Target, the putative sulfur carrier protein YrkI of Bacillus subtilis: MKSDKVLDAKGLACPMPIVRTKKAMNELESGQILEVHATDKGAKNDLTAWSKSGGHDLLEQTDEGDILKFWIQKG

Starting antibody Fv: VH: QVQLVQSGAEVKKPGSSVKVSCKASGYTGEFDLISWVRQAPGQGLEWMGRILPFTGRINYAQKFQGRVTITADKSTSTAYMELSSLRSEDTAVYYCAREEYYDNDDYKDEYWGQGTTVTVSS VL: QSVLTQPPSASGTPGQRVTISCSGSSSKVRIPDINWYQQLPGTAPKLLIYDNNNRPRGVPDRFSGSKSGTSASLAISGLQSEDEADYYCAAWDHRLEETVFGGGIKLTVL

Numbering runs sequentially along each chain. Binder residues carry HC (heavy chain) or LC (light chain), and unprefixed residues are the target's.

The site combined a hydrophobic patch (Cys14, Pro15, Met16, Ile18, Val19, Trp50) with basic Lys22 and Lys23 on one helix and acidic Asp40 and Asp46 on a loop and another helix. All structures and binding outcomes here were predicted by a model, and none was measured.

## Round 1: HC 54

HC p.Phe54Thr replaced a CDR-H2 ring that rested against Trp50 and Ser53. The variant was predicted to be better able to bind and became the template. Threonine only grazed Ile18 and Trp50, but HC Leu52 gained Pro15 and HC Thr55 gained Ala49, so losing the ring may have let the loop settle.

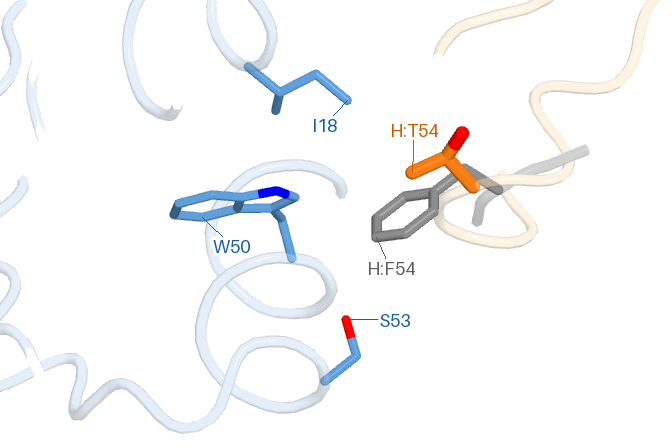
HC p.Phe54Thr with Ile18, Trp50 and Ser53, showing the old side chain in gray, the new in orange and target residues in blue. Dashes in these pictures mark polar contacts in a single prediction; the text counts only contacts that most of the models share.

## Round 2: HC 57

HC p.Arg57His replaced an arginine that formed salt bridges with Asp40 and Asp46 and touched Gly42 and Asn45. One would have expected about equally tight binding, and the template stood. Histidine lay against Gly42 and hydrogen-bonded to Asp46, suggesting that the salt bridges were dispensable.

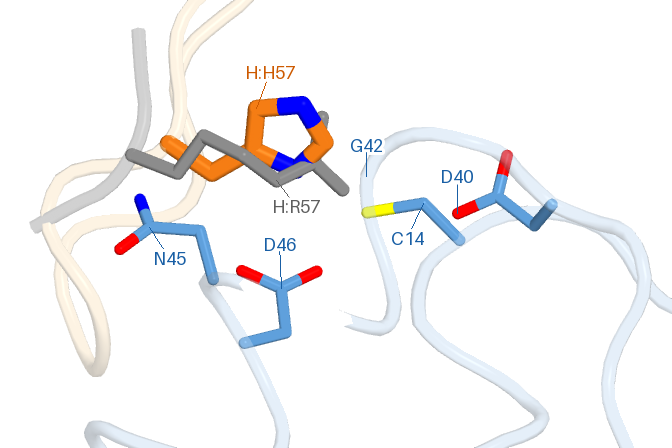
HC p.Arg57His with Asp40, Gly42 and Asp46.

## Round 3: HC 101, LC 95 and 97

HC p.Tyr101Ile removed a ring from Pro15 and Met16, while LC p.Arg95Gln and LC p.Glu97Gln neutralized two residues beside Lys41. Predicted binding deteriorated sharply. Isoleucine kept only Met16, and neither glutamine held a contact. Lost ring packing was a plausible cause, though inseparable from the LC edits.

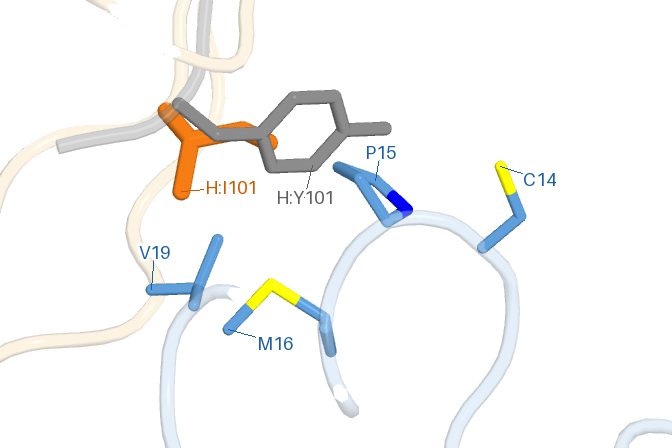
HC p.Tyr101Ile with Pro15, Met16 and Val19.

## Round 4: HC 103

HC p.Asp103Ala changed a CDR-H3 aspartate that skimmed Val19, Lys22 and Lys23. The variant was a keeper, modelled as binding slightly better. Alanine nestled against both lysines. Aspartate had formed no salt bridge with either, so its charge may have cost desolvation for little return.

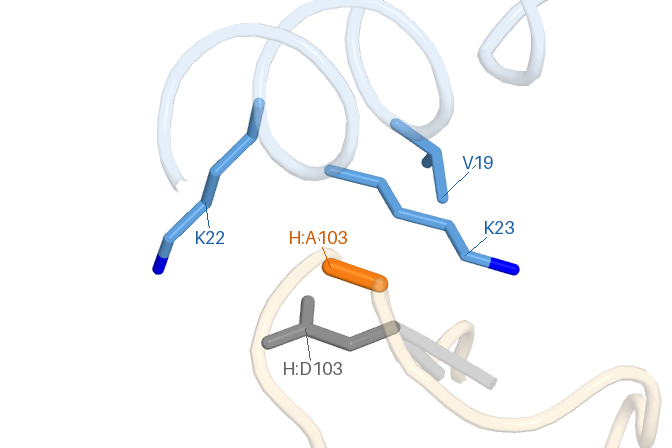
HC p.Asp103Ala with Val19, Lys22 and Lys23.

## Round 5: HC 55 and 101

HC p.Thr55Arg replaced a hydrogen-bond partner of Asp46, and HC p.Tyr101Val replaced the ring covering Pro15, Met16 and Val19. With both, the binder was expected to bind far less tightly. The model could not place it reliably, leaving no contacts to interpret and neither edit singled out.

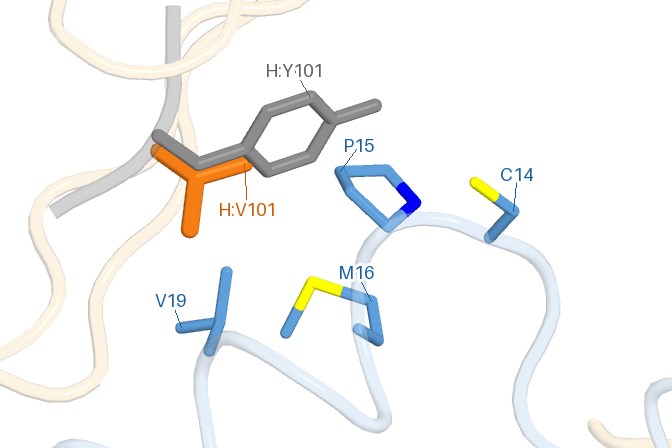
HC p.Tyr101Val with Pro15, Met16 and Val19.

## Round 6: HC 104

HC p.Asn104Tyr enlarged a residue that brushed Lys23. The edit was predicted to leave the binder about as able to bind, and was not kept. Tyrosine leaned on Lys23 and hydrogen-bonded to Asn26, but HC Ala103 lost Lys22, perhaps offsetting the gain.

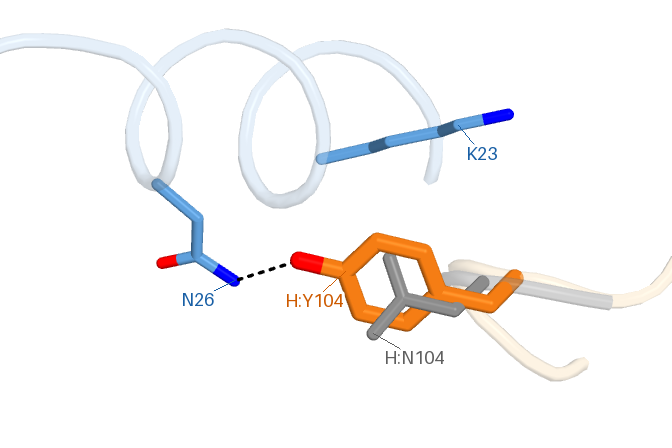
HC p.Asn104Tyr with Lys23 and Asn26.

## Round 7: HC 31

HC p.Phe31Tyr added a hydroxyl to the CDR-H1 ring seated among Ile18, Val19, Lys22 and Trp50. One would have expected weaker binding than the template's. Tyrosine kept those neighbors and hydrogen-bonded to Trp50, but HC Glu30 lost its salt bridge to Lys22. That loss, or burying a polar group in greasy surroundings, may have outweighed the new bond.

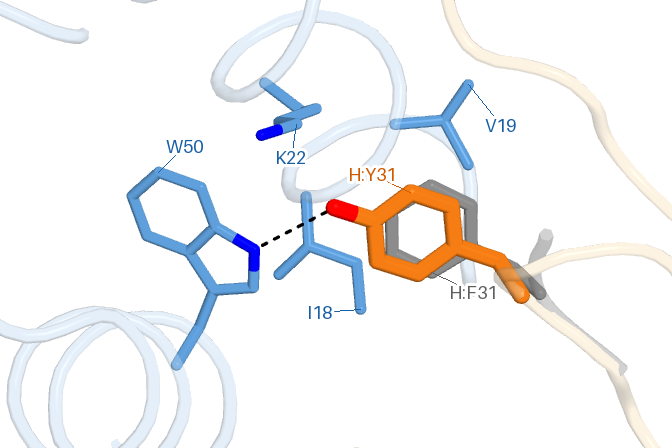
HC p.Phe31Tyr with Ile18, Val19, Lys22 and Trp50.

## Round 8: LC 94

LC p.His94Leu altered a CDR-L3 residue in faint contact with Lys41. Computed binding remained comparable, and the template was unchanged. The leucine and LC Trp92 both reached Ala13, while HC Leu33 left Cys14 and LC Glu97 left Lys41, apparently an even trade.

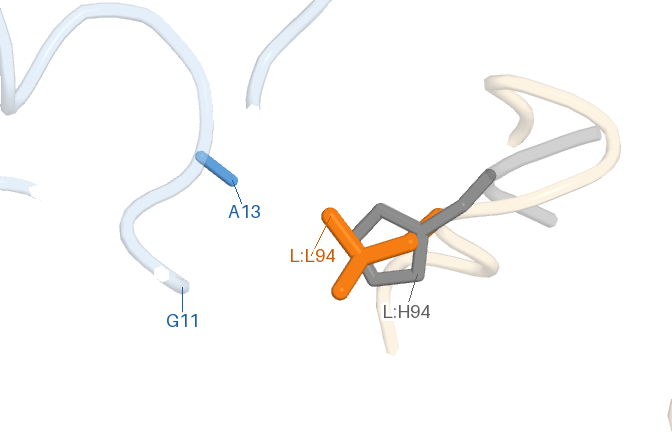
LC p.His94Leu with Gly11 and Ala13.

## Round 9: HC 56 and 57

HC p.Gly56Asp changed a glycine with no lasting target contact, and HC p.Arg57His again removed the bridges to Asp40 and Asp46. The pair was a keeper, with slightly better predicted binding. Histidine sat against Cys14 and Gly42 and hydrogen-bonded to Asp46, while the aspartate found no partner on the target. These contacts did not explain the gain.

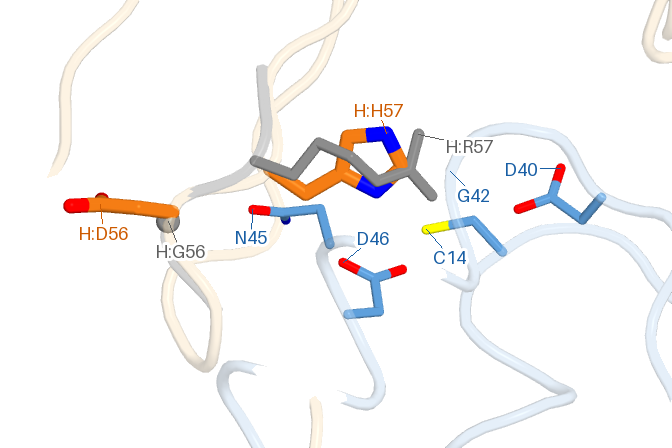
HC p.Gly56Asp and HC p.Arg57His with Cys14, Asp40, Gly42 and Asp46.

## Round 10: HC 52 and 103

HC p.Leu52Ile reshaped a side chain lying on Cys14 and Pro15, and HC p.Ala103Asp restored the acid where alanine met Lys22 and Lys23. With these edits, the binder was expected to bind much less tightly. Aspartate bridged to Lys22, but isoleucine made only glancing contacts and HC Thr55 lost its bond to Asp46. Since HC 103 had mattered only slightly in round 4, branching next to the backbone at HC 52 was the likelier, unproven, cause.

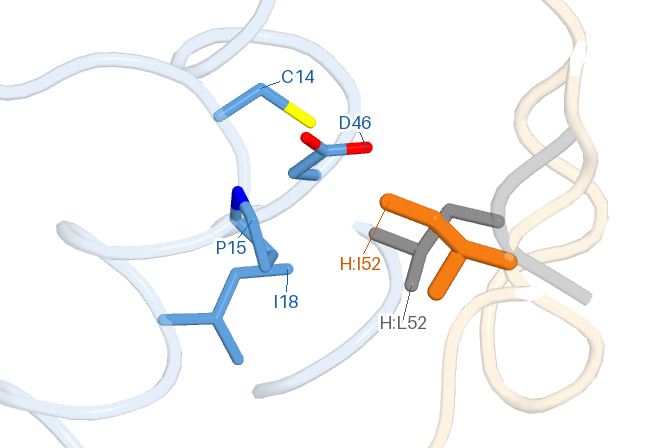
HC p.Leu52Ile with Cys14, Pro15, Ile18 and Asp46.

## Round 11: HC 55, 101 and 103

HC p.Thr55Tyr replaced the threonine on Asp46 and Ala49, HC p.Tyr101Phe trimmed the ring over Pro15, Met16 and Val19, and HC p.Ala103Met lengthened the residue on Lys22 and Lys23. The variant was predicted to be slightly less able to bind. HC Tyr55 reached Ile18 and Trp50 but gave up Asp46, phenylalanine lost Val19, and methionine kept both lysines. The added bulk seemingly did not repay those losses.

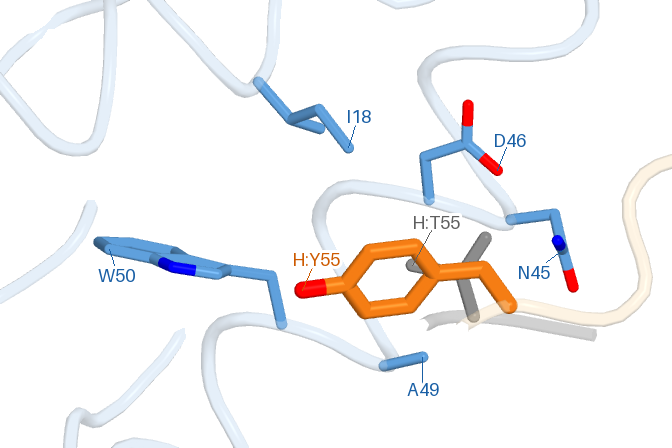
HC p.Thr55Tyr with Ile18, Asp46, Ala49 and Trp50.

## Round 12: HC 55

HC p.Thr55Ser took a methyl from the residue touching Asp46 and Ala49. One would have expected slightly weaker binding than the template's. Serine preserved the Asp46 hydrogen bond but missed Ala49, suggesting that the methyl gave modest packing in this template.

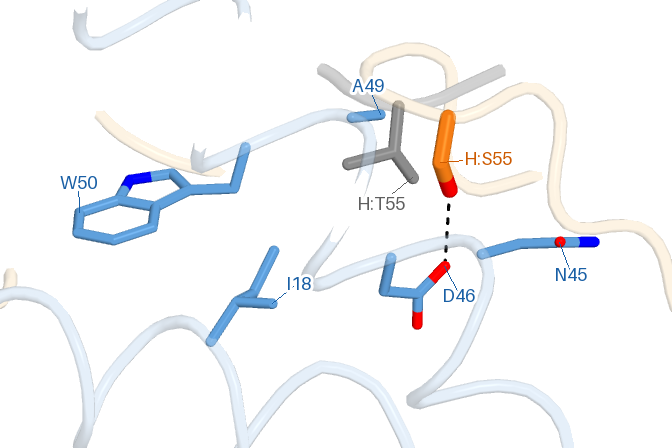
HC p.Thr55Ser with Asp46 and Ala49.

## Round 13: HC 33 and 50

HC p.Leu33Thr changed a loose neighbor of Cys14 and Pro15, and HC p.Arg50Met an arginine resting on Cys14. Modelled binding deteriorated slightly. Threonine settled on Pro15 and methionine retained Cys14, so the local contacts offered no clear reason.

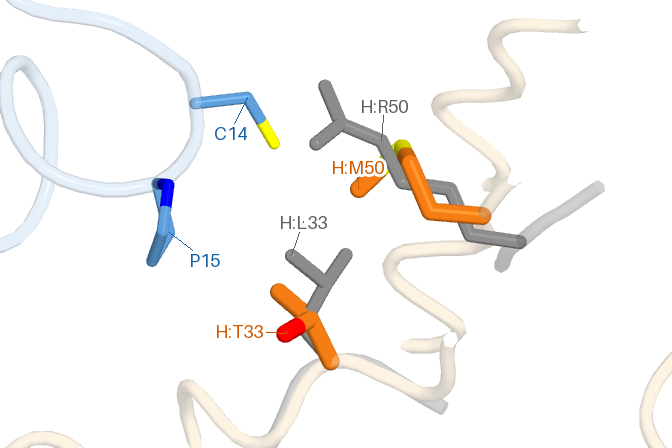
HC p.Leu33Thr and HC p.Arg50Met with Cys14 and Pro15.

## Round 14: HC 54 and 57

HC p.Thr54Leu enlarged a residue by then without stable target contact, and HC p.His57Arg replaced the histidine on Cys14, Gly42 and Asp46. This variant was one to drop, with worse predicted binding. Arginine regained both salt bridges and leucine grazed Ile18 and Trp50, but HC Phe31 lost Trp50 and HC Tyr101 lost Val19. That ring packing may have mattered more than charge pairing.

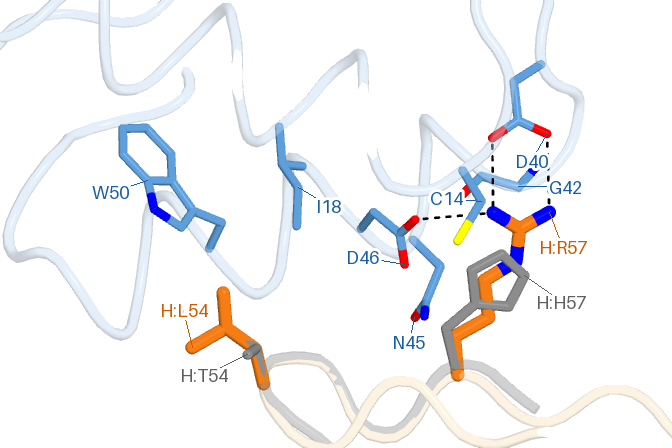
HC p.Thr54Leu and HC p.His57Arg with Ile18, Asp40, Asp46 and Trp50.

## Round 15: HC 54 and 55, LC 94

HC p.Thr54Leu, at a position clear of the target, was combined with HC p.Thr55Ser, at Asp46 and Ala49, and LC p.His94Leu, where histidine skimmed Gly11, Ala13 and Lys41. With all three, the binder was expected to bind more tightly, and it became the template. HC Leu54 pressed on Trp50, HC Ser55 kept the Asp46 bond, and LC Leu94 stayed peripheral. None of these edits had featured in an earlier gain, so they probably depended on context. The smaller serine may have made room for the adjacent leucine.

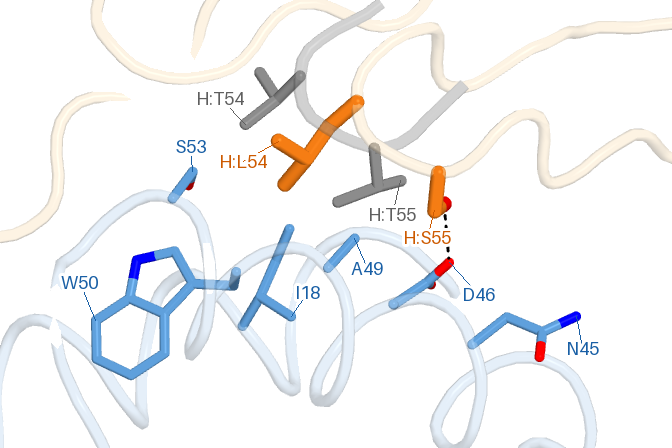
HC p.Thr54Leu and HC p.Thr55Ser with Asp46, Ala49 and Trp50.

## Round 16: HC 103 and 109, LC 29

HC p.Ala103Ser added a hydroxyl beside Lys22 and Lys23, while HC p.Asp109Glu and LC p.Val29Ser changed residues off the interface. The variant was predicted to be about as able to bind and was not adopted. HC Ser103 held both lysines and added Val19, and the other two still made no steady contact. Either small side chain seemed acceptable at HC 103.

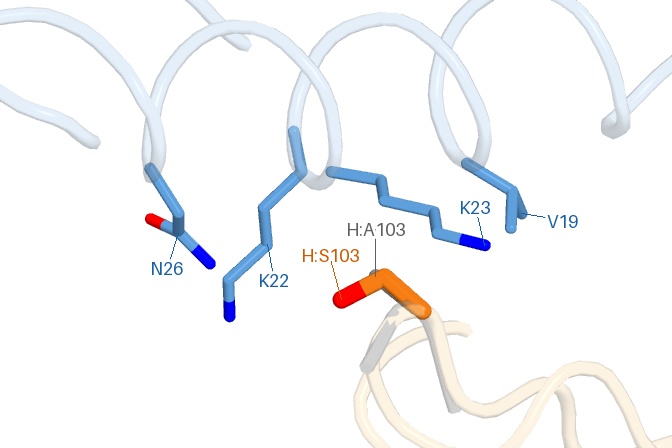
HC p.Ala103Ser with Val19, Lys22 and Lys23.

## Round 17: HC 55 and 57

HC p.Ser55Tyr and HC p.His57Asn replaced both hydrogen-bond partners of Asp46. One would have expected far weaker binding than the template's. Asparagine kept its bond but lost Gly42, while tyrosine lay across Ile18, Asp46 and Ala49 without a hydrogen bond. HC Phe31 and HC Leu54 both lost Trp50, possibly crowded out by the new ring.

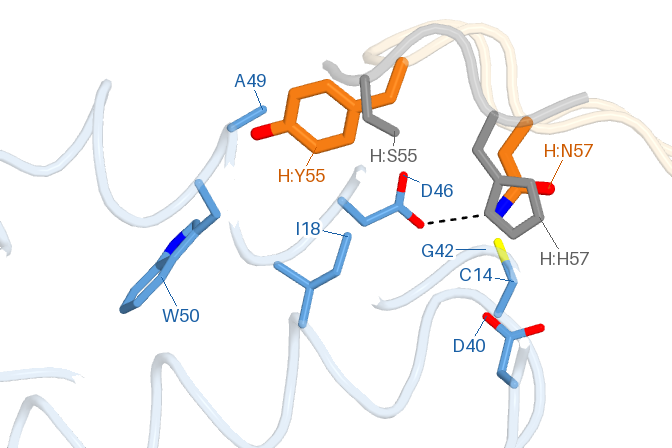
HC p.Ser55Tyr and HC p.His57Asn with Ile18, Gly42, Asp46 and Trp50.

## The resulting design

The best design overall came from round 15: VH: QVQLVQSGAEVKKPGSSVKVSCKASGYTGEFDLISWVRQAPGQGLEWMGRILPLSDHINYAQKFQGRVTITADKSTSTAYMELSSLRSEDTAVYYCAREEYYANDDYKDEYWGQGTTVTVSS VL: QSVLTQPPSASGTPGQRVTISCSGSSSKVRIPDINWYQQLPGTAPKLLIYDNNNRPRGVPDRFSGSKSGTSASLAISGLQSEDEADYYCAAWDLRLEETVFGGGIKLTVL

It carried HC p.Phe54Leu, HC p.Thr55Ser, HC p.Gly56Asp, HC p.Arg57His, HC p.Asp103Ala and LC p.His94Leu. It was predicted to bind far better than the start, with a confidently modelled interface.

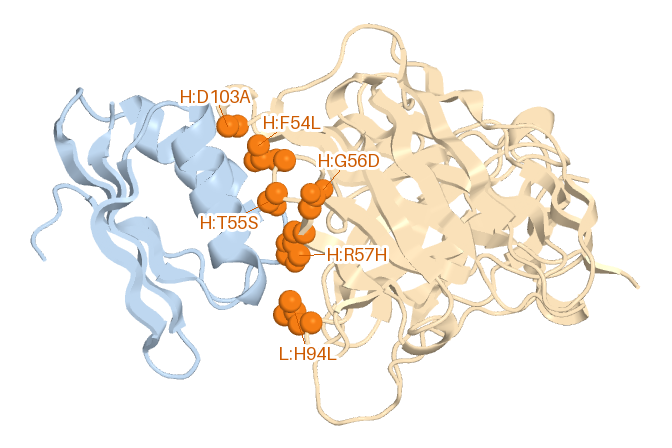
The final complex, with the target pale blue, the binder pale orange and side chains changed from the start as orange spheres.

## What the predictions favored

The heavy chain carried most of the interface. The predictions favored aromatic rings on the hydrophobic patch, with HC Phe31 against Ile18, Val19 and Trp50, and HC Tyr101 over Pro15 and Met16. Around Asp46 they favored leucine at HC 52, a small hydroxyl residue at HC 55 and a hydrogen-bond donor at HC 57, where histidine sufficed. Leucine at HC 54 engaged Trp50 in the variant that also had HC Ser55. The basic helix suited a small, uncharged residue at HC 103, with HC Glu30 and HC Asp106 pairing with Lys22 and Lys23.

The predictions argued against a hydroxyl on the HC 31 ring and, from combined edits only, against isoleucine at HC 52, bulky residues at HC 55 and branched aliphatic residues at HC 101. Overall they favored a close fit across neighboring CDR-H2 residues over extra salt bridges or hydrogen bonds.